The surface this nanobody covers on its target, a DUF4397 domain-containing protein from Chlorobiales, is made of strands flanked by short helices and loops. It mixes leucine, valine and phenylalanine side chains with polar and charged groups. All structures and binding outcomes here come from computation, and none is measured.

Target sequence: MTRLFLYQTIVFSLLGLSWAACGNGLEPDFRAESANARGRFRGTITFRNWPPPVPDSLQPDSLRELLFVVYRTPPSAALFLDPNNLADTIFLRRAFYRPTFQIDREIAAGTYQYVAVAQQFRGFVLDPNNWRPVGVFGGSPSNPTGAPMVIQPNQITTNVDIDVDFWRPLPFPR

Starting binder sequence: DVQLVESGGGLVQPGGSLRLSCAASESYLLKQPMAWYRQGPGEQRELVAVIDSNGKSNYADSVKGRFTISRDNAKNMVYLLMSNLRPEDTAVYYCNRFLQPPWGQGTQVTVSS

Co-folded model of the target and the binder:
């Protein structure tokens, strides 16, 4: 052990073992590398038919918050606010009343089945009934889940484009 | 690189109080809805409290009346004041922008005699 003893050492020889070999299950390197394989995505959100700008005290039920979301698995309406399925979010207040908003984000590699923009159109931010999808990547009324976004390690996925129309909200998946 | 660091956890007896703190590295982070979540042993993470961009707050039913979320923009801080703590409040508590993953290390709260 010497070397593994020294490393046991080298265990250890192999470190040996290859190094990552044994995974004690607790080794940070193993977890960090596999969990942290990352890529990047880019796209444009295009907005149509913005609700009229009104003070919150006069018409709080038109546009309260706007949220870009990335889910691994399509959520039902009841699970829209469940953080355990969310992979990424952006609150889009900076996009209010602009024609477009650019997305450029890093994310773990993988397949994301639901990528959308949701509007809080009434009430308080915590209640899922106060939210509705207003644009879905690859989505339509006949396909409210849209298309998957596939992220490869160390690559950039482009054309993640979402058309938002505040007059034509979509149902949540399912 | 977003920096939201939770602190203020610890061991406390039932009926006791703690104030959790969440320090934001940049002031713009607090210009959106902020939330506290918790995860007990073997459980899924659950929402505890949320404060919206206008300072209105709401709570999970299990903590309503006992917990208070607040924000101090001058100090770039979000707080969770926990009163009348119960053993079922034992969990790791996380602060983040509402619905934002991933989660940090959190701060452990243990309520035990």
């Amino acid at each position: 052990m010497t070397r593994l003893f020294l490393y046991q050492t080298i265990v250890f020889s192999l470190l040996g073992l290859s190094w990552a070999a044994c995974g004690n299950g607790l080794e940070p390197d193993f977890r960090a590398e596999s969990a942290n394989a990352r890529g990047r995505f880019r796209g444009t959100i295009t907005f149509r038919n913005w609700p009229p700008p009104v003070p919150d005290s006069l018409q709080p039920d038109s546009l309260r918050e706007l949220l870009f979301v990335v889910y691994r698995t399509p959520p039902s309406a009841a699970l829209f606010l469940d953080p355990n399925n969310l992979a990424d979010t952006i609150f889009l207040r900076r996009a209010f009343y602009r024609p477009t908003f650019q997305i450029d984000r890093e994310i773990a590699a993988g397949t994301y089945q639901y990528v959308a923009v949701a509007q809080q159109f009434r009430g308080f931010v915590l209640d899922p009934n106060n939210w509705r999808p207003v644009g879905v990547f690859g989505g339509s009324p006949s396909n409210p889940t849209g298309a998957p976004m596939v992220i490869q390690p160390n690559q950039i996925t482009t054309n993640v484009d979402i058309d938002v129309d505040f007059w034509r909200p979509l149902p949540f998946p399912r | 690189d977003v920096q939201l660091v939770e602190s203020g956890g610890g061991l406390v007896q039932p009926g006791g109080s703690l104030r959790l703190s969440c320090a934001a590295s940049e002031s713009y982070l607090l210009k959106q809805p902020m939330a506290w979540y918790r995860q007990g042993p073997g459980e899924q993470r659950e929402l505890v409290a949320v404060i919206d961009s206008n300072g209105k707050s709401n709570y999970a039913d299990s903590v309503k009346g006992r917990f208070t979320i607040s924000r101090d923009n001058a100090k770039n801080m979000v707080y969770l004041l926990m009163s009348n703590l119960r053993p079922e409040d034992t969990a790791v508590y996380y602060c983040n922008r509402f619905l934002q993953p991933p989660w940090g290390q959190g701060t452990q709260v243990t309520v035990s005699s």

Residues are numbered sequentially along each chain, without an antibody numbering scheme. At the start, binder CDR1 lies against target E65 and F91, and CDR2 covers target F124 and L126. CDR3 reaches from target L81 along the strand containing T89, while the framework meets target P83, N84 and L126. Each round edits the working design, the best so far, and is compared with it.

## Round 1: S53T and L99F

Following S53T in CDR2 and L99F in CDR3, the complex shows impaired predicted binding. Binder S53 hydrogen-bonds to target E65, which T53 only grazes. The larger F99 spreads across target F80 through P83 and keeps L86, but loses the backbone hydrogen bond from L99 to target T89. The added bulk may not repay the lost bonds. Neither edit is kept.

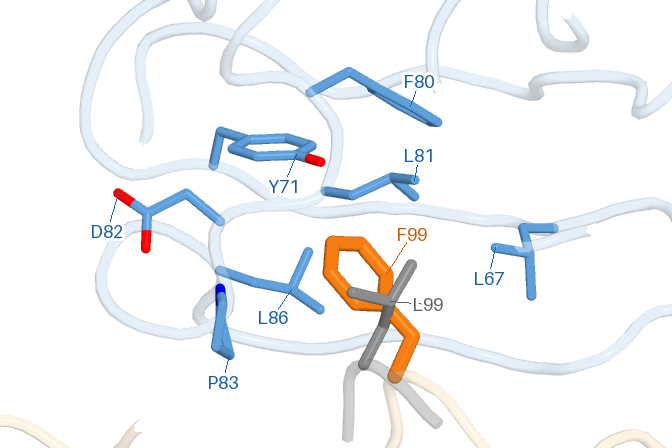
L99F near target F80, L81, P83 and L86, with the old side chain gray, the new one orange and target residues blue. Each close-up shows one of several predicted models, with close polar atoms joined by dashes; only those that persist from model to model count as bonds in the text.

## Round 2: D52F and S57R

D52F with S57R, both in CDR2, greatly weakens predicted binding. Binder D52 rests against target F124, and S57 skims it. Both replacements are much larger and could crowd this loop, but the variant has no reliable placement in which to check. Both are dropped.

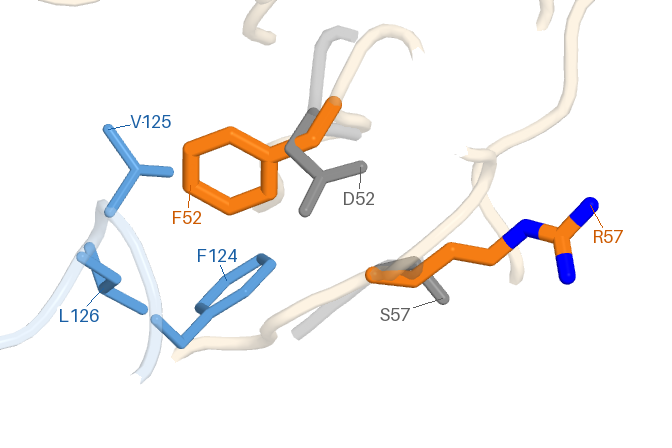
D52F and S57R near target F124, V125 and L126, with the variant laid onto the earlier design's pose.

## Round 3: D52S and L99F

Swapping in D52S and L99F is expected to leave a weaker binder. Serine shortens the side chain facing target F124 and removes its charge, while phenylalanine enlarges the one facing target L81 and L86. The modelled arrangement is too uncertain to assign new contacts. The starting design stays.

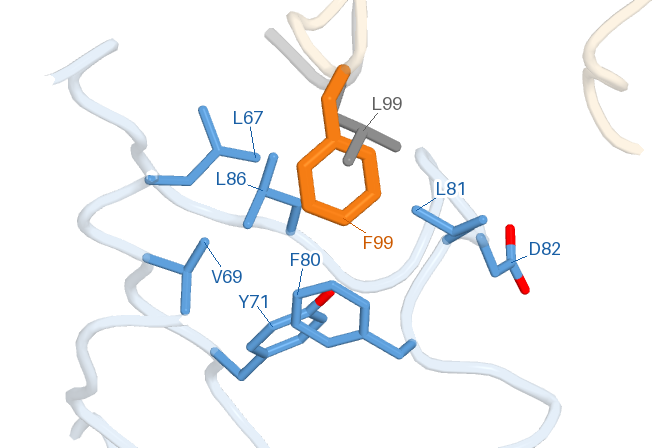
L99F among target L67, F80, L81 and L86.

## Round 4: N58E and Q100G

The variant with N58E in CDR2 and Q100G in CDR3 shows better predicted binding. Binder E58 keeps the contact N58 has with target F124 but leaves L126. Glycine gives up the hydrogen bonds from Q100 to target T89, and binder R97 takes over, bonding to its side chain and backbone despite the like charge of target R105 nearby. Glycine may make room for this, though neither edit is tested alone. Both enter the working design.

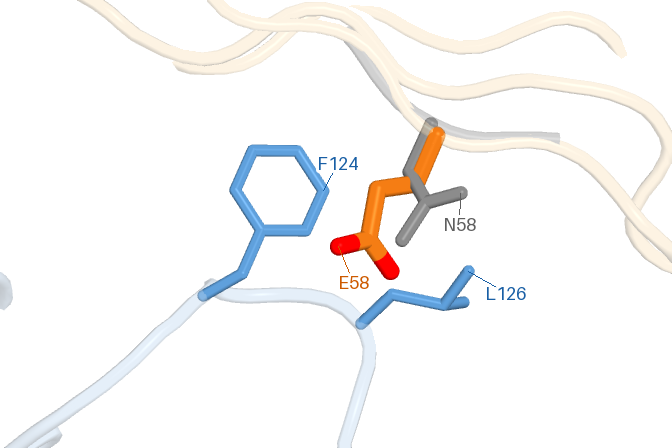
N58E beside target F124 and L126.

## Round 5: K31M

Taken alone, K31M in CDR1 may well bind about as tightly as the working design. Lysine and methionine both just brush target R93, so removing the positive charge appears to gain little. The edit is not kept.

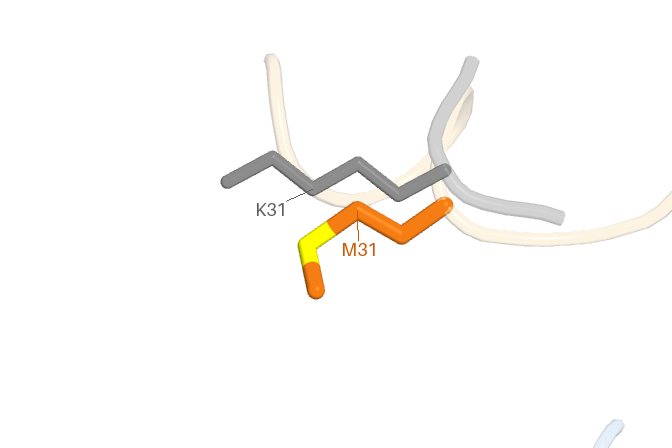
K31M, with no target residue close enough to be drawn.

## Round 6: S57A and F98Q

Following S57A and F98Q, modelled binding is impaired. Binder position 57 stays marginal to target F124. In CDR3, F98 sits among target L81, F91, V125 and L126, whereas Q98 turns to hydrogen-bond with T89. Binder R97 loses its own bonds there, and L99 moves from target L81 to F91. Giving up the hydrophobic cluster is the likelier cost. Both edits are dropped.

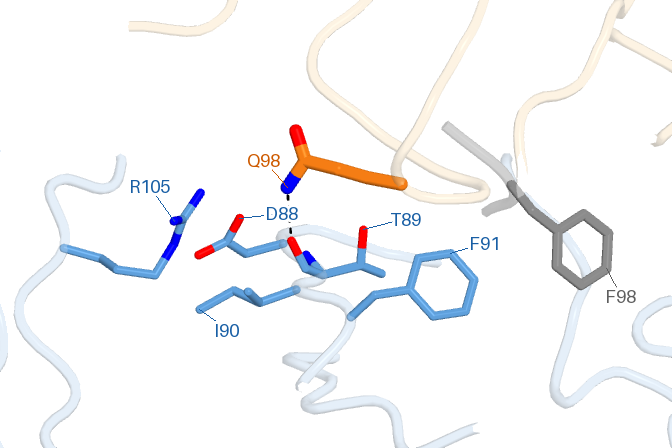
F98Q near target T89 and F91, with the old binder laid onto the new pose.

## Round 7: D52Y and G100V

D52Y together with G100V sharply weakens predicted binding. Tyrosine puts a large ring where the binder meets target F124, and valine replaces a flexible glycine beside target T89. No dependable pose emerges to tell their effects apart, and neither is kept.

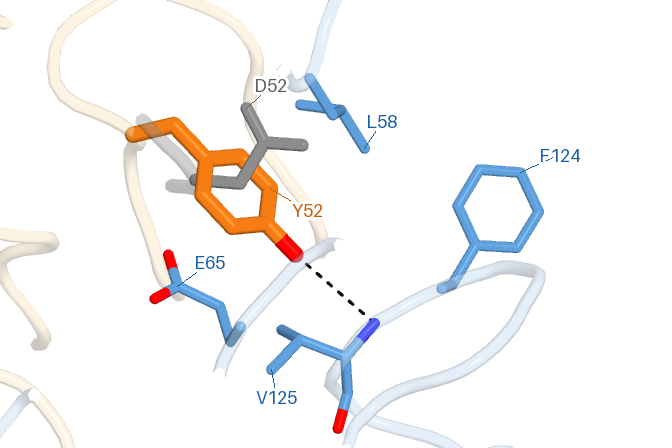
D52Y near target E65, F124 and V125.

## Round 8: P33L

Swapping in P33L in CDR1 is predicted to leave a weaker binder. Leucine touches target E65 and F91, as proline does, but other binder residues slip: D52 leaves target F124, S53 loses its bond to E65, and F98 leaves F91. The compact, rigid proline may let the surrounding loops seat properly. It stays.

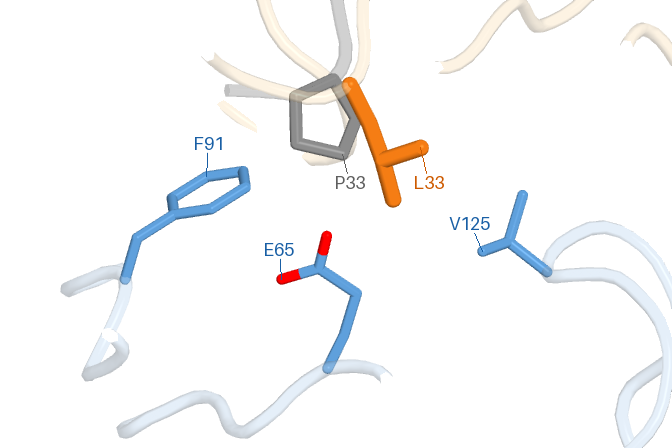
P33L beside target E65, F91 and V125.

## Round 9: K31E and S53T

The K31E and S53T variant shows better computed binding. Where binder K31 only approaches target R93, E31 forms a salt bridge with R94. T53 keeps the hydrogen bond to target E65 and also bonds to and lies against R93, while binder P33 gains target V125. An acid suits these arginines, but S53T also appears in the weaker round 1 variant, so credit remains shared. Both edits are carried forward.

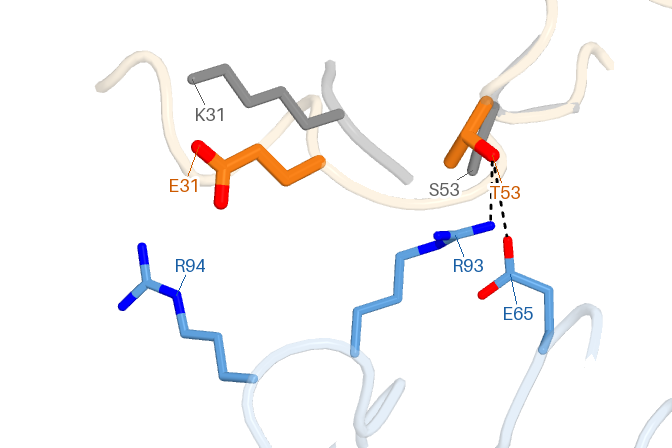
S53T and K31E near target E65, R93 and R94.

## Round 10: D52N and R97N

The D52N and R97N variant may well bind far less tightly than the working design. Binder N52 leaves target F124 and only grazes V125. N97 trades the arginine's hydrogen bonds to target T89 for contact with F91. Backbone bonds from binder R45 to target N84 and from L99 to T89 also disappear, suggesting a broadly loosened interface. Both edits are dropped.

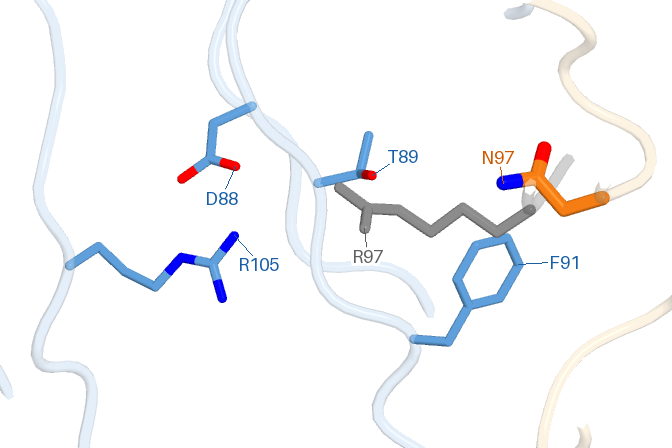
R97N near target D88, T89, F91 and R105.

## Round 11: P33Y and T53Q

Following P33Y and T53Q, predicted binding is severely impaired. Binder Y33 adds a hydrogen bond to target E65 but leaves V125, and Q53 holds neither E65 nor R93. The salt bridge from binder E31 goes, as do the contacts of Q32 with target F91 and V50 with F124. The longer side chains may be too much for this corner, and neither is kept.

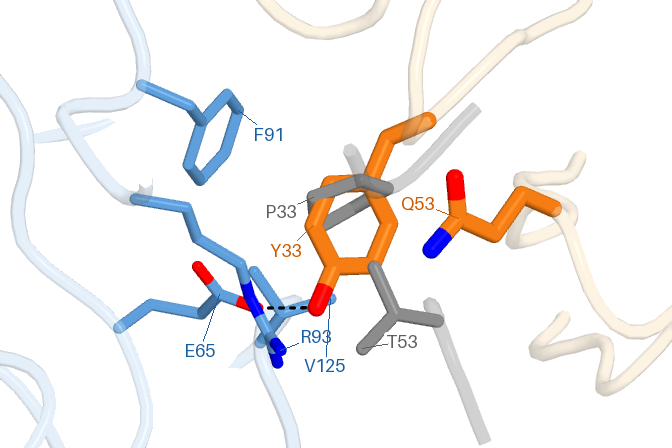
P33Y and T53Q near target E65, F91, R93 and V125.

## Round 12: D52E and N54K

D52E with N54K in CDR2 weakens modelled binding. Binder E52 keeps target F124 and reaches V125, bonding to its backbone. K54, despite its complementary charge, loses the hydrogen bond N54 makes to target D56. Binder V50 also leaves target F124, and T53 loses its bond to R93. These losses may outweigh the gain. The working design stands.

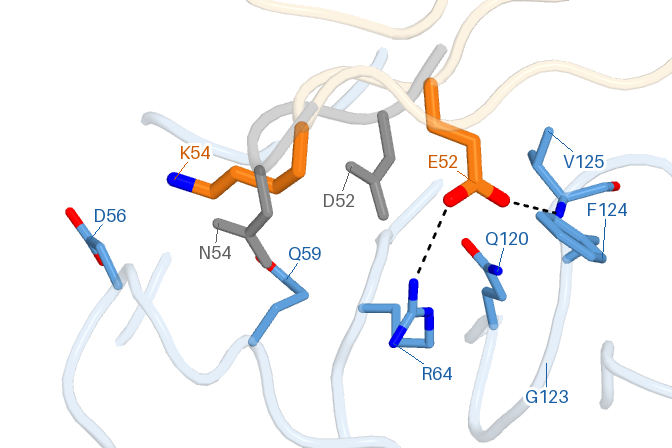
D52E and N54K near target D56, F124 and V125.

## Round 13: P33R

Swapping in P33R is expected to leave a much weaker binder. Binder P33 nestles against target E65, F91 and V125. Arginine could in principle pair with E65, yet the variant finds no trustworthy pose. As with leucine and tyrosine, a larger side chain seems a poor fit, and proline stays.

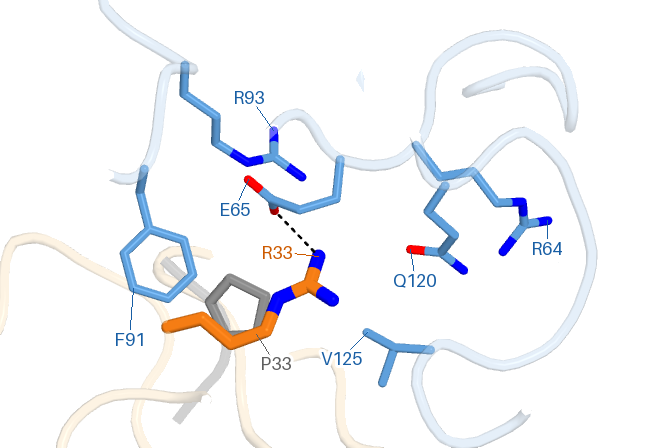
P33R near target E65, F91, R93 and V125.

## Round 14: P101L

The P101L variant, edited in CDR3, shows better predicted binding. Leucine covers the same target residues as proline: L86, A87 and D88. Binder L99 now reaches target L67, R97 meets F91, and the E31 backbone bonds to R93. Meanwhile, binder P33 leaves target F91, T53 loses its bond to R93, and R97 loses its bond to the T89 backbone. A freer backbone may help CDR3 settle, though this mixed exchange does not fully explain the gain. The edit is carried forward.

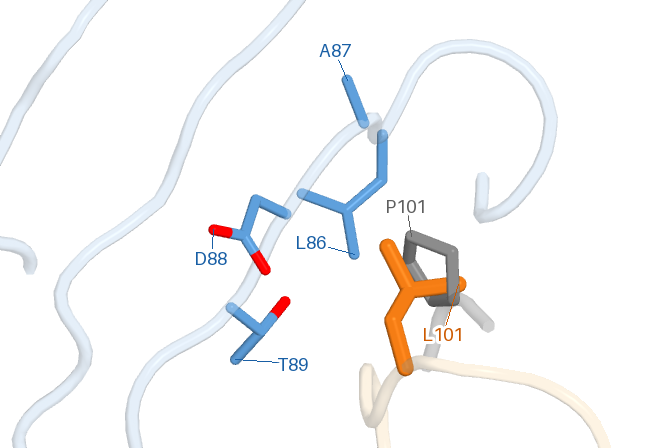
P101L along target L86, A87, D88 and T89.

## Round 15: F98N

Taken alone, F98N may well bind far less tightly than the working design. Binder F98 contacts target L81, V125 and L126, whereas N98 reaches only F91. Framework Y37 and Q44 also let go of target P83 and N84, and renewed hydrogen bonds from binder T53 do not compensate. As in round 6, a polar amide seems unable to fill this hydrophobic site. Phenylalanine stays.

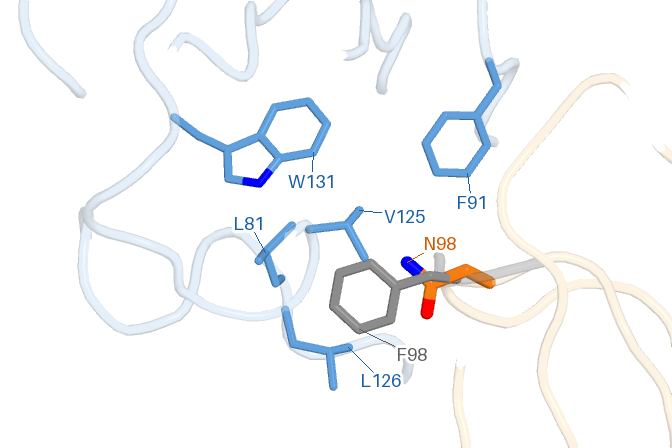
F98N among target L81, F91, V125, L126 and W131.

## Round 16: D52M and R97L

Following D52M and R97L, computed binding is greatly impaired. The binder shifts, with M52 moving from target F124 to E65 and V125, and L97 making no lasting contact where arginine meets F91. Binder E31, Q32 and P33 lose their holds on target R93, F91 and E65, respectively. Added hydrophobicity apparently cannot replace the original fit. Both edits are dropped.

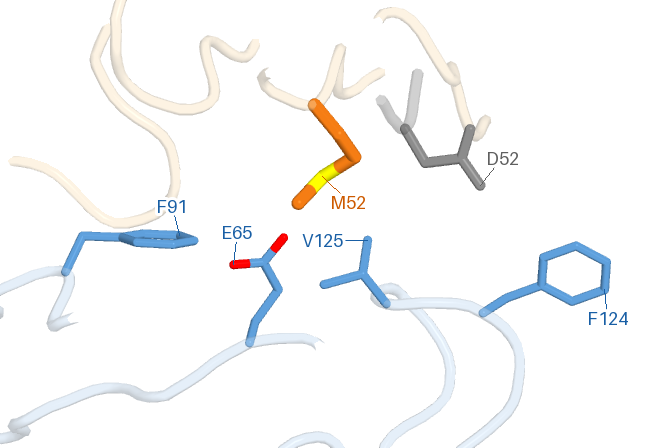
D52M near target E65, F91, F124 and V125.

## Round 17: Q32F and K56T

Q32F in CDR1 with K56T in CDR2 leaves predicted binding about as is. Binder F32 keeps target F91 and adds R93, T56 stays against F124, and E58 gains L126. The extra contact brings no clear benefit, so neither edit is kept.

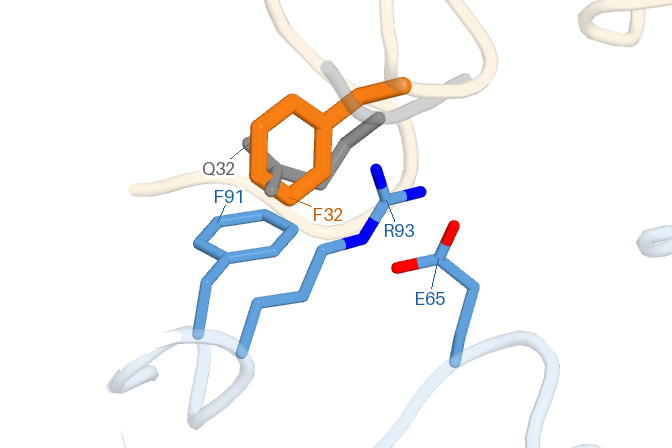
Q32F beside target E65, F91 and R93.

## What the predictions favor

The best design is the round 14 variant, carrying K31E, S53T, N58E, Q100G and P101L. It is predicted to bind far better than the start, with a confidently modelled interface.

Final binder sequence: DVQLVESGGGLVQPGGSLRLSCAASESYLLEQPMAWYRQGPGEQRELVAVIDTNGKSEYADSVKGRFTISRDNAKNMVYLLMSNLRPEDTAVYYCNRFLGLPWGQGTQVTVSS

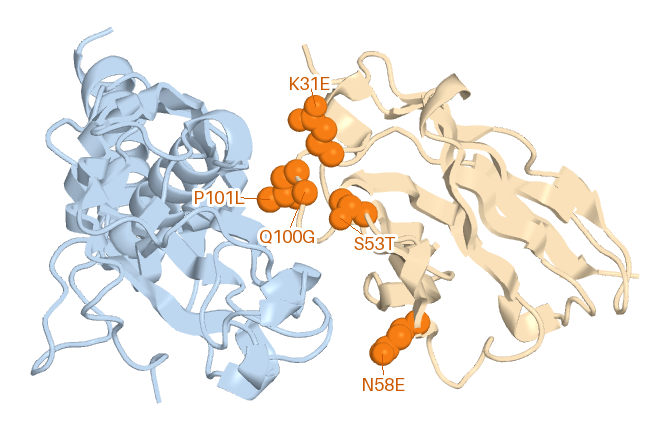
The whole final complex, target pale blue and binder pale orange, with side chains that differ from the start as orange spheres.

The predictions favor a hydrophobic CDR3, with binder F98 against target L81, V125 and L126, L99 against L67, L81 and L86 with its backbone bonded to T89, and L101 along L86 to D88. Binder L47, V50 and D52 help cover target F124 and L126, while framework Y37, Q44 and R45 hold P83 and N84.

Near target E65, the models prefer compact proline at binder position 33. They also favor E31 with T53 beside the target's arginines, and E58 with G100, though only as pairs, and the E31 salt bridge and T53 bonds are not evident in the final model.

The clearest things to avoid are larger side chains at binder position 33 and polar amides at 98. Every variant replacing binder D52, R97 or L99 also has poorer predicted binding, but each carries a second edit, so the case for keeping those residues is less direct.